Q: The target is a MIP18 family-like domain-containing protein from Candidatus Micrarchaeota: MLTKKDVVDVLMGCKDPELDADIVNLGLIYGISIAEGKDVKVTLTMTSAMCPVTSLILADAQLRLEGLPGVGKVELDLVWDPMWNPDMMSDELKYRNT

The starting binder is a nanobody: QVQLQESGGGLVQAGGSLRLSCAVSGSISSSNFMDWYRQAPGKQRELVASLINGGFTLYADSVKGRFTITRDNAKNTVYLQMNSLKPEDTAVYYCHALVFPRTSTGEVEEYWGQGTQVTVSS

In silico complex, binder last:
């Protein structure tokens, strides 16, 4: 049975190359649902709607999630409401320059 | 250490309302999911509602439009407002936190409350 923690642990490996930080610490993960212990849907956003690396990040996240043992269907749902802002980042990232 | 304590459960007639509270003690990072799960006898525990810092909410289809998850940061408490209750909502409700690490070398932490019984009579 897959758990929300299993999904988050895997996504910590998925980095935004422009910000040199993983998408979990960046606060890009808005929601996770797991149906039947195997079918994973991740709701996420990006720091910019026009970022050319968006497709690379999504492909990396998809591939990593598809590698979970016993995973079924993997769906990524890119949303823009609420809009991401820097306060959504982990404390380490928010205060790394202070 | 983080501890979660649910309250507000009880017996209510169908069509009624209840508000569950989850008091969070200890220090929790700003990056977290706060969730409500429920488990009926003989069934698997299921996600009911999820709230991430930043305000995005997610609901199970069976409760959408009837349940609302909210957070009061001043009281360090998460709520589940349950309206239009049905006998099918009868379950033990659990508060759950999935806490993202404060540092790049930290681990994701998971916390569960002890649960509170909700019983909806027909």
């Amino acid at each position: 049975m897959l758990t929300k923690k299993d999904v988050v642990d895997v996504l910590m490996g998925c980095k935004d190359p422009e910000l040199d930080a993983d998408i979990v610490n960046l606060g890009l993960i808005y929601g996770i649902s797991i149906a039947e212990g195997k079918d994973v849907k991740v709701t996420l956003t990006m720091t910019s709607a026009m970022c050319p690396v968006t497709s690379l990040i999504l492909a990396d996240a998809q591939l990593r999630l598809e590698g979970l043992p016993g995973v079924g269907k993997v769906e990524l749902d890119l949303v823009w409401d609420p809009m991401w802002n820097p306060d959504m980042m982990s404390d380490e990232l928010k205060y790394r320059n202070t | 250490q983080v501890q979660l304590q649910e309250s507000g459960g009880g017996l209510v007639q169908a069509g009624g309302s209840l508000r569950l509270s989850c008091a969070v003690s200890g220090s929790i990072s700003s990056s977290n999911f706060m969730d409500w799960y429920r488990q009926a006898p003989g069934k698997q525990r299921e996600l009911v509602a999820s709230l991430i810092n930043g305000g995005f909410t997610l609901y199970a289809d069976s409760v959408k439009g009837r349940f609302t998850i909210t957070r009061d940061n001043a009281k360090n408490t998460v709520y589940l407002q349950m309206n239009s209750l049905k006998p099918e909502d009868t379950a033990v409700y659990y508060c759950h936190a999935l806490v993202f690490p404060r540092t790049s070398t930290g681990e994701v932490e998971e916390y569960w409350g002890q649960g509170t019984q909700v019983t909806v009579s027909s």

Where do they meet?

A: Numbering runs sequentially along each chain, with no antibody scheme. The binder's CDR3 lies against a target helix bearing K4, K5, V8 and M12, and reaches target E92. CDR2 covers target Y30 and G31, on a strand, and P82, in a loop. Binder D35 and S50 both bond to target K4. All structures and binding effects here come from computation rather than measurement.

Q: What does the first step, F56Y/R102Y, do?

A: It is predicted to diminish binding. In CDR2, Y56 keeps target Y30 and P82 but loses T43. In CDR3, Y102 rests against target E92, L93 and R96, without the backbone hydrogen bond R102 makes to E92. The new packing may not repay those losses. The start remains the best design so far.

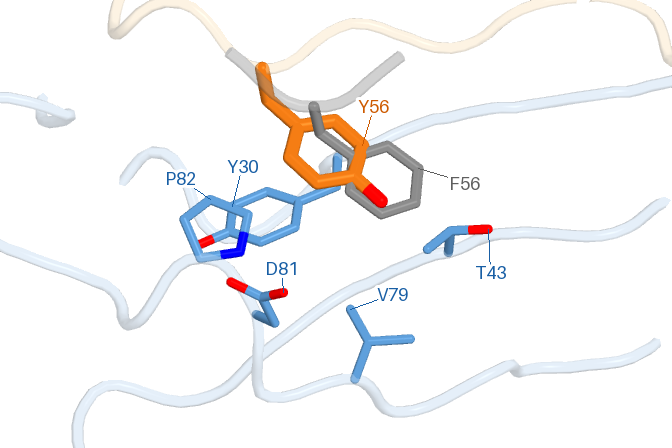
F56Y near target Y30, T43 and P82, with the old side chain gray, the new one orange and target residues blue. The close-ups each come from a single predicted structure, whose polar contacts are dashed; the text goes by what most predictions agree on, which may be fewer bonds.

Q: What about F33Y/V108L?

A: The modelled interaction gets much weaker. In CDR1, Y33 gains target V8 and a hydrogen bond to the I29 backbone, but gives up Y30, G31 and I32. L108 reaches further along the target helix, while binder L98 and F100 lose target V8. The larger side chains may be displacing their neighbors.

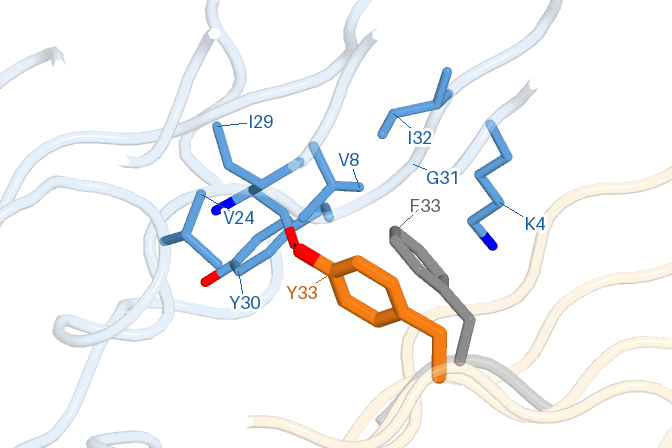
F33Y among target K4, V8, I29, Y30, G31 and I32.

Q: And S30G/S31F?

A: That design is inferior by the score. Both CDR1 serines only graze the target around M89. G30 has no lasting contact, and F31 leans on target G27. These contacts don't explain the decline.

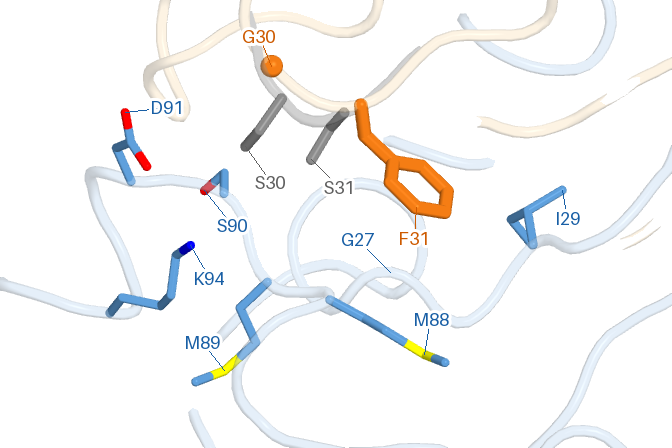
S30G/S31F beside target G27, M88, M89, S90 and D91.

Q: How does N32Y/F33A fare?

A: It is predicted to boost binding and becomes the best design so far. N32 has no stable partner, whereas Y32 settles against hydrophobic target V8 and V24. A33 gives up the phenyl ring's broad contact and just brushes target K4. The binder shifts, and its N53 hydrogen-bonds to the backbone of target G27. Moving bulk from position 33 to 32 may seat the loop better, though neither mutation is tested alone.

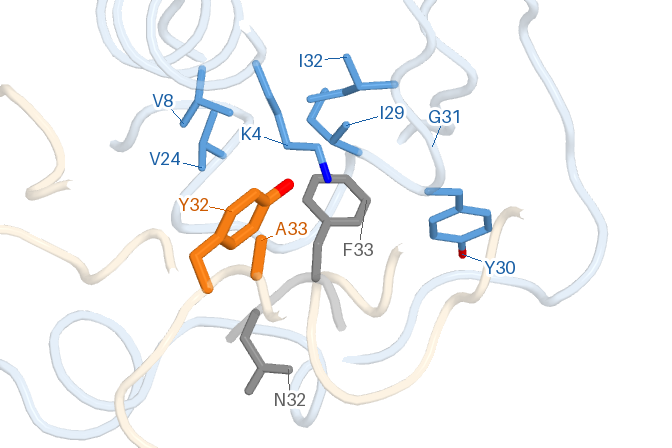
N32Y/F33A with target K4, V8, V24, I29 and Y30.

Q: Building on that, what comes of D35N/F100T?

A: The design is far less likely to bind, by the model, and has no reliable placement on the target. N35 lacks the charge behind the salt bridge to target K4, and T100 lacks the ring that covers target V24, N25 and S90. Either loss could be responsible.

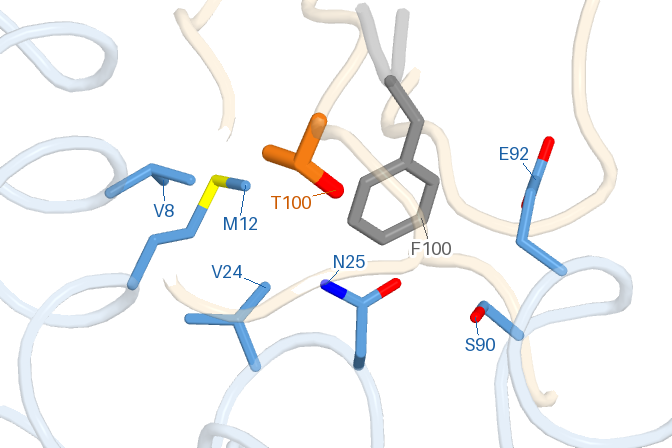
F100T laid onto the earlier design's pose, near target V24, N25 and S90.

Q: What happens with D35E/G106A?

A: Predicted binding diminishes sharply. E35 still forms a salt bridge with target K4, and A106 only skims target D9 and M12. However, binder I52 loses target G31, and binder N53 loses target G27. Glutamate's extra methylene may push CDR2 out of position, so the same charge need not give the same fit.

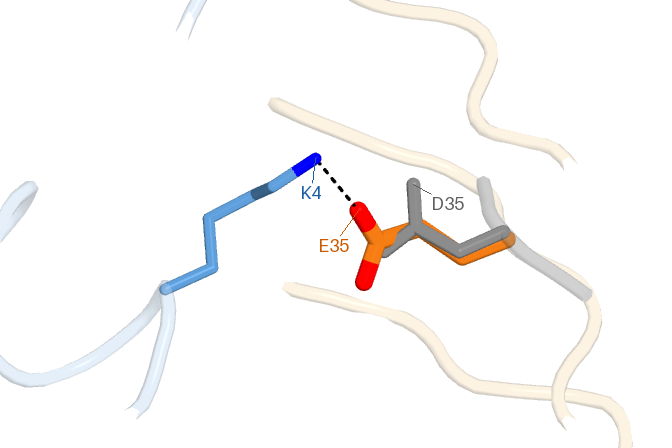
D35E beside target K4.

Q: And S50W/L98Q?

A: It is far inferior by the score, and its pose is uncertain. Tryptophan replaces a small serine that hydrogen-bonds to target K4, while polar glutamine replaces a leucine lying against target K4, K5 and V8. Crowding and lost hydrophobic contact are both plausible causes.

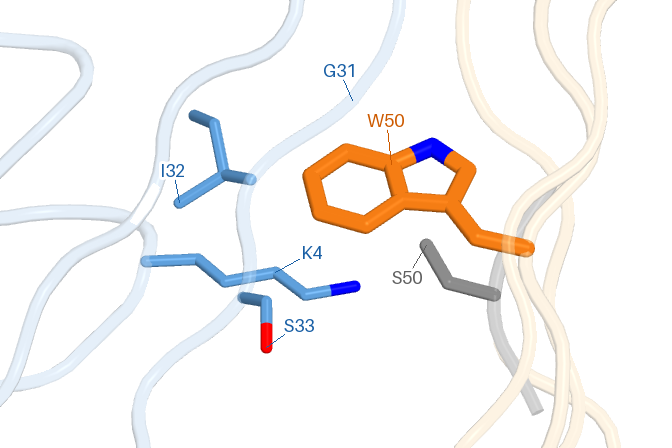
S50W near target K4, G31, I32 and S33.

Q: What does Y32W/L98I give?

A: A much weaker modelled interaction, with no dependable pose. Tryptophan may be too large for the spot Y32 occupies on target V8 and V24. Isoleucine stays hydrophobic but branches nearer the backbone than leucine, which could spoil the fit against the target helix.

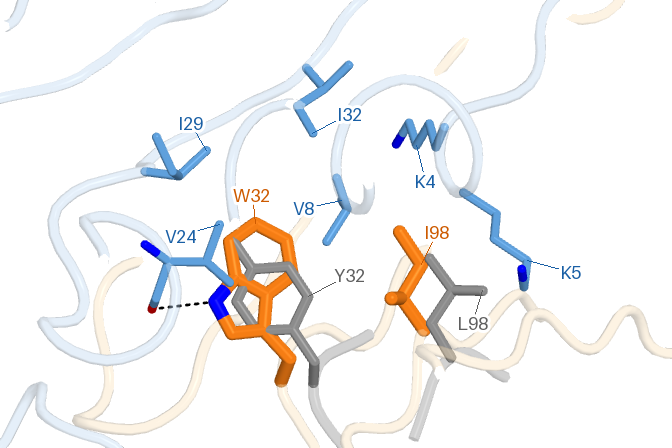
Y32W/L98I with target K4, K5, V8 and V24.

Q: How about F56T/L98R?

A: By the model, binding becomes far less likely, and no clear arrangement emerges. Threonine removes the ring that rests on target Y30 and P82. Arginine brings positive charge to a position facing target K4 and K5, where it could be repelled.

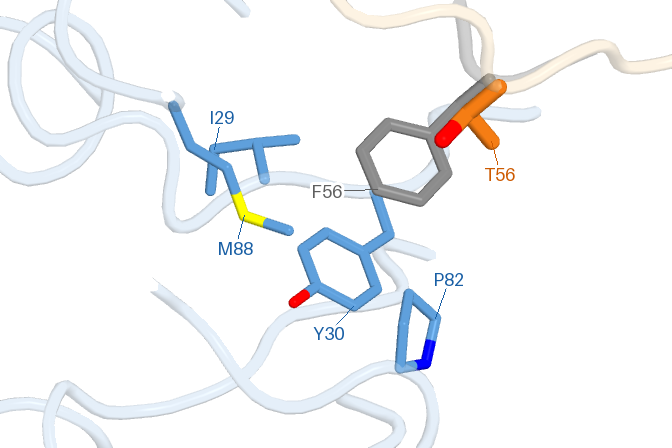
F56T laid onto the earlier design's pose, near target Y30 and P82.

Q: What is the effect of Y32M/F56V?

A: It is predicted to diminish binding greatly. Flexible methionine replaces the ring on target V8 and V24, and short valine replaces the ring on target Y30 and P82. Poorer packing is a reasonable guess, but the pose is too uncertain to show it.

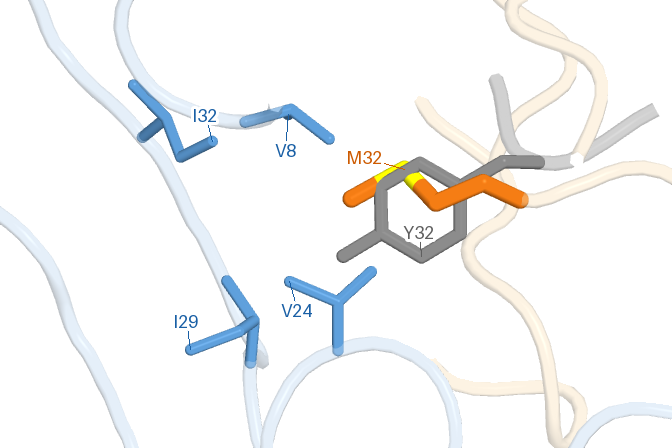
Y32M near target V8, V24, I29 and I32.

Q: And Y32W/D35E together?

A: The modelled interaction again gets far weaker, without a trustworthy pose. Both mutations enlarge side chains that already reach their target partners, V8 and V24 for one and K4 for the other, so the interface may be overfilled. N32Y/F33A is still the best design so far.

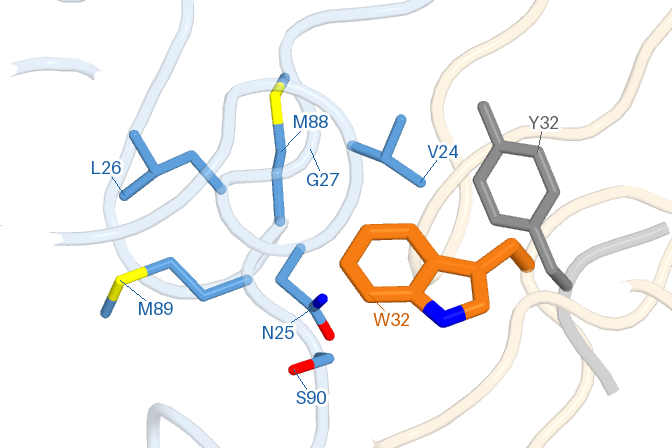
Y32W with target V24, N25, G27, M88 and S90.

Q: Where does L58D/E107K lead?

A: To a design that is superior by the score, so both mutations carry forward. L58 touches target S33, while D58 has no persistent contact. In CDR3, E107 forms a salt bridge with target K5 but sits near the like charge of target D9. K107 gives up that bridge and stays against D9. Relief of repulsion may explain the gain, though D58 could contribute.

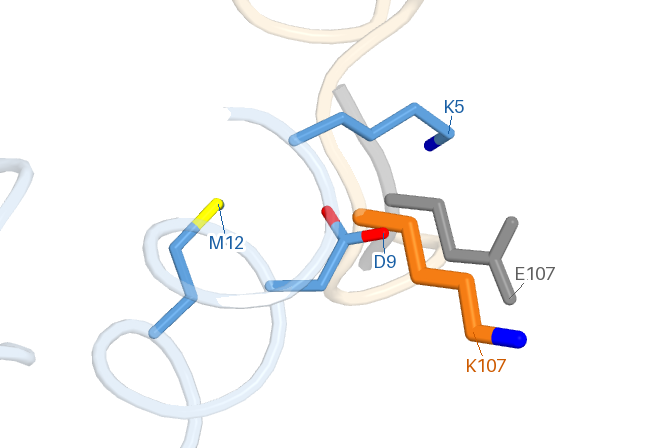
E107K beside target K5, D9 and M12.

Q: From there, what does L98Y/F100Y do?

A: It makes binding much less likely, by the model, and leaves the pose unresolved. L98 sits against target K4 and K5, and F100 against target M12, V24, N25 and S90. Tyrosine adds size and a hydroxyl at both positions, perhaps more than this surface accommodates.

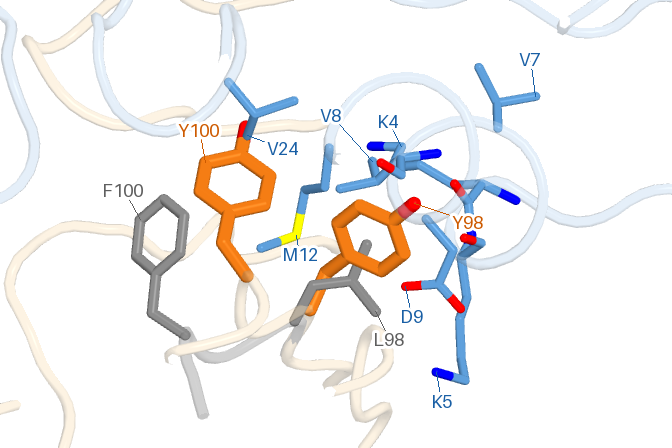
L98Y/F100Y laid onto the earlier design's pose, near target K4, K5, V8, M12 and V24.

Q: What about S29D/E110V?

A: Predicted binding diminishes steeply. S29 hardly meets target D91, and D29 puts a like charge near it. V110 still touches target K5 but no longer offers an opposite charge. Binder I52 and N53 also lose target G31 and G27, respectively. Less favorable electrostatics is a plausible cause.

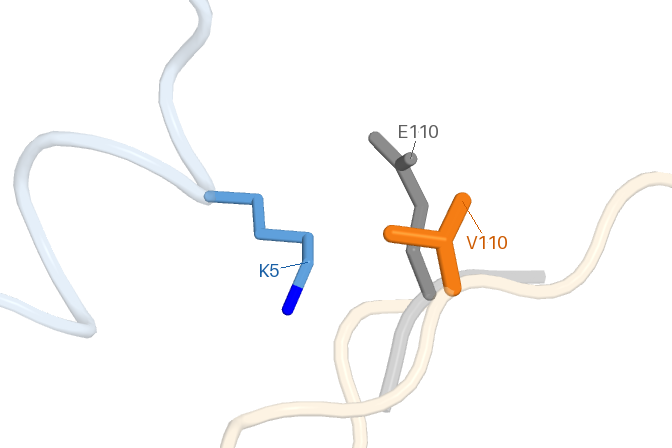
E110V beside target K5.

Q: How does S29F/F100Y turn out?

A: The modelled interaction gets weaker. F29, like serine, only grazes target D91. Y100 keeps target V24, N25 and S90 but loses M12, which binder P101 picks up. Binder Y32 gains a hydrogen bond to the target I29 backbone, while binder I52 loses target Y30. The lost packing may outweigh the additions.

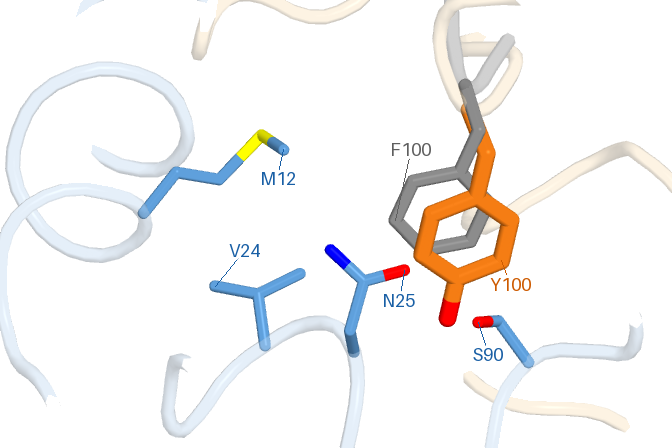
F100Y among target M12, V24, N25 and S90.

Q: And Y32V/G55R?

A: This step is predicted to boost binding, and both mutations are kept. Valine reaches target V8 and V24 just as tyrosine does. G55 has no regular partner, whereas R55 lies against target M88 and hydrogen-bonds to the D87 backbone. Binder N53 moves its hydrogen bond from target G27 to the M88 backbone. Binder I52 loses target G31, and binder P101 gains target M12. The new CDR2 contacts may drive the gain, but valine's share can't be separated.

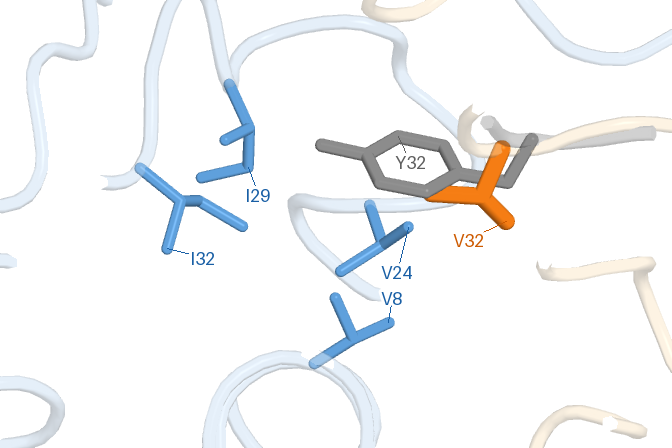
Y32V near target V8, V24, I29 and I32.

Q: Which design is best overall?

A: The one carrying N32V/F33A/G55R/L58D/E107K. It is far superior to the start by the score, and its interface is predicted with confidence: QVQLQESGGGLVQAGGSLRLSCAVSGSISSSVAMDWYRQAPGKQRELVASLINGRFTDYADSVKGRFTITRDNAKNTVYLQMNSLKPEDTAVYYCHALVFPRTSTGKVEEYWGQGTQVTVSS

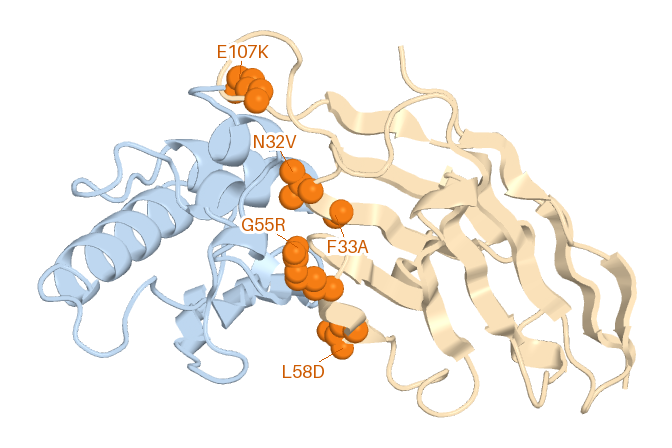
The whole final complex, with the target pale blue, the binder pale orange and side chains that differ from the start as orange spheres.

Q: What does this target want from a binder?

A: The predictions favor short polar partners for target K4: aspartate at binder position 35 and serine at 50. Hydrophobic packing surrounds them, with binder L98 on the target helix, binder F100 across target M12 and V24, and binder I52 and F56 on target Y30. Valine or tyrosine at binder position 32, beside a small A33, covers target V8 and V24. At the edges, the favored design has N53 and R55 bonding to the target backbone at M88 and D87, K107 beside target D9, and E110 beside target K5.

The predictions disfavor designs that put tryptophan at binder position 32 or 50, lengthen or neutralize D35, or replace F56, L98 or F100, even conservatively. The same goes for an added acid near target D91. Because the mutations all come in pairs, each of these single-position preferences is an inference.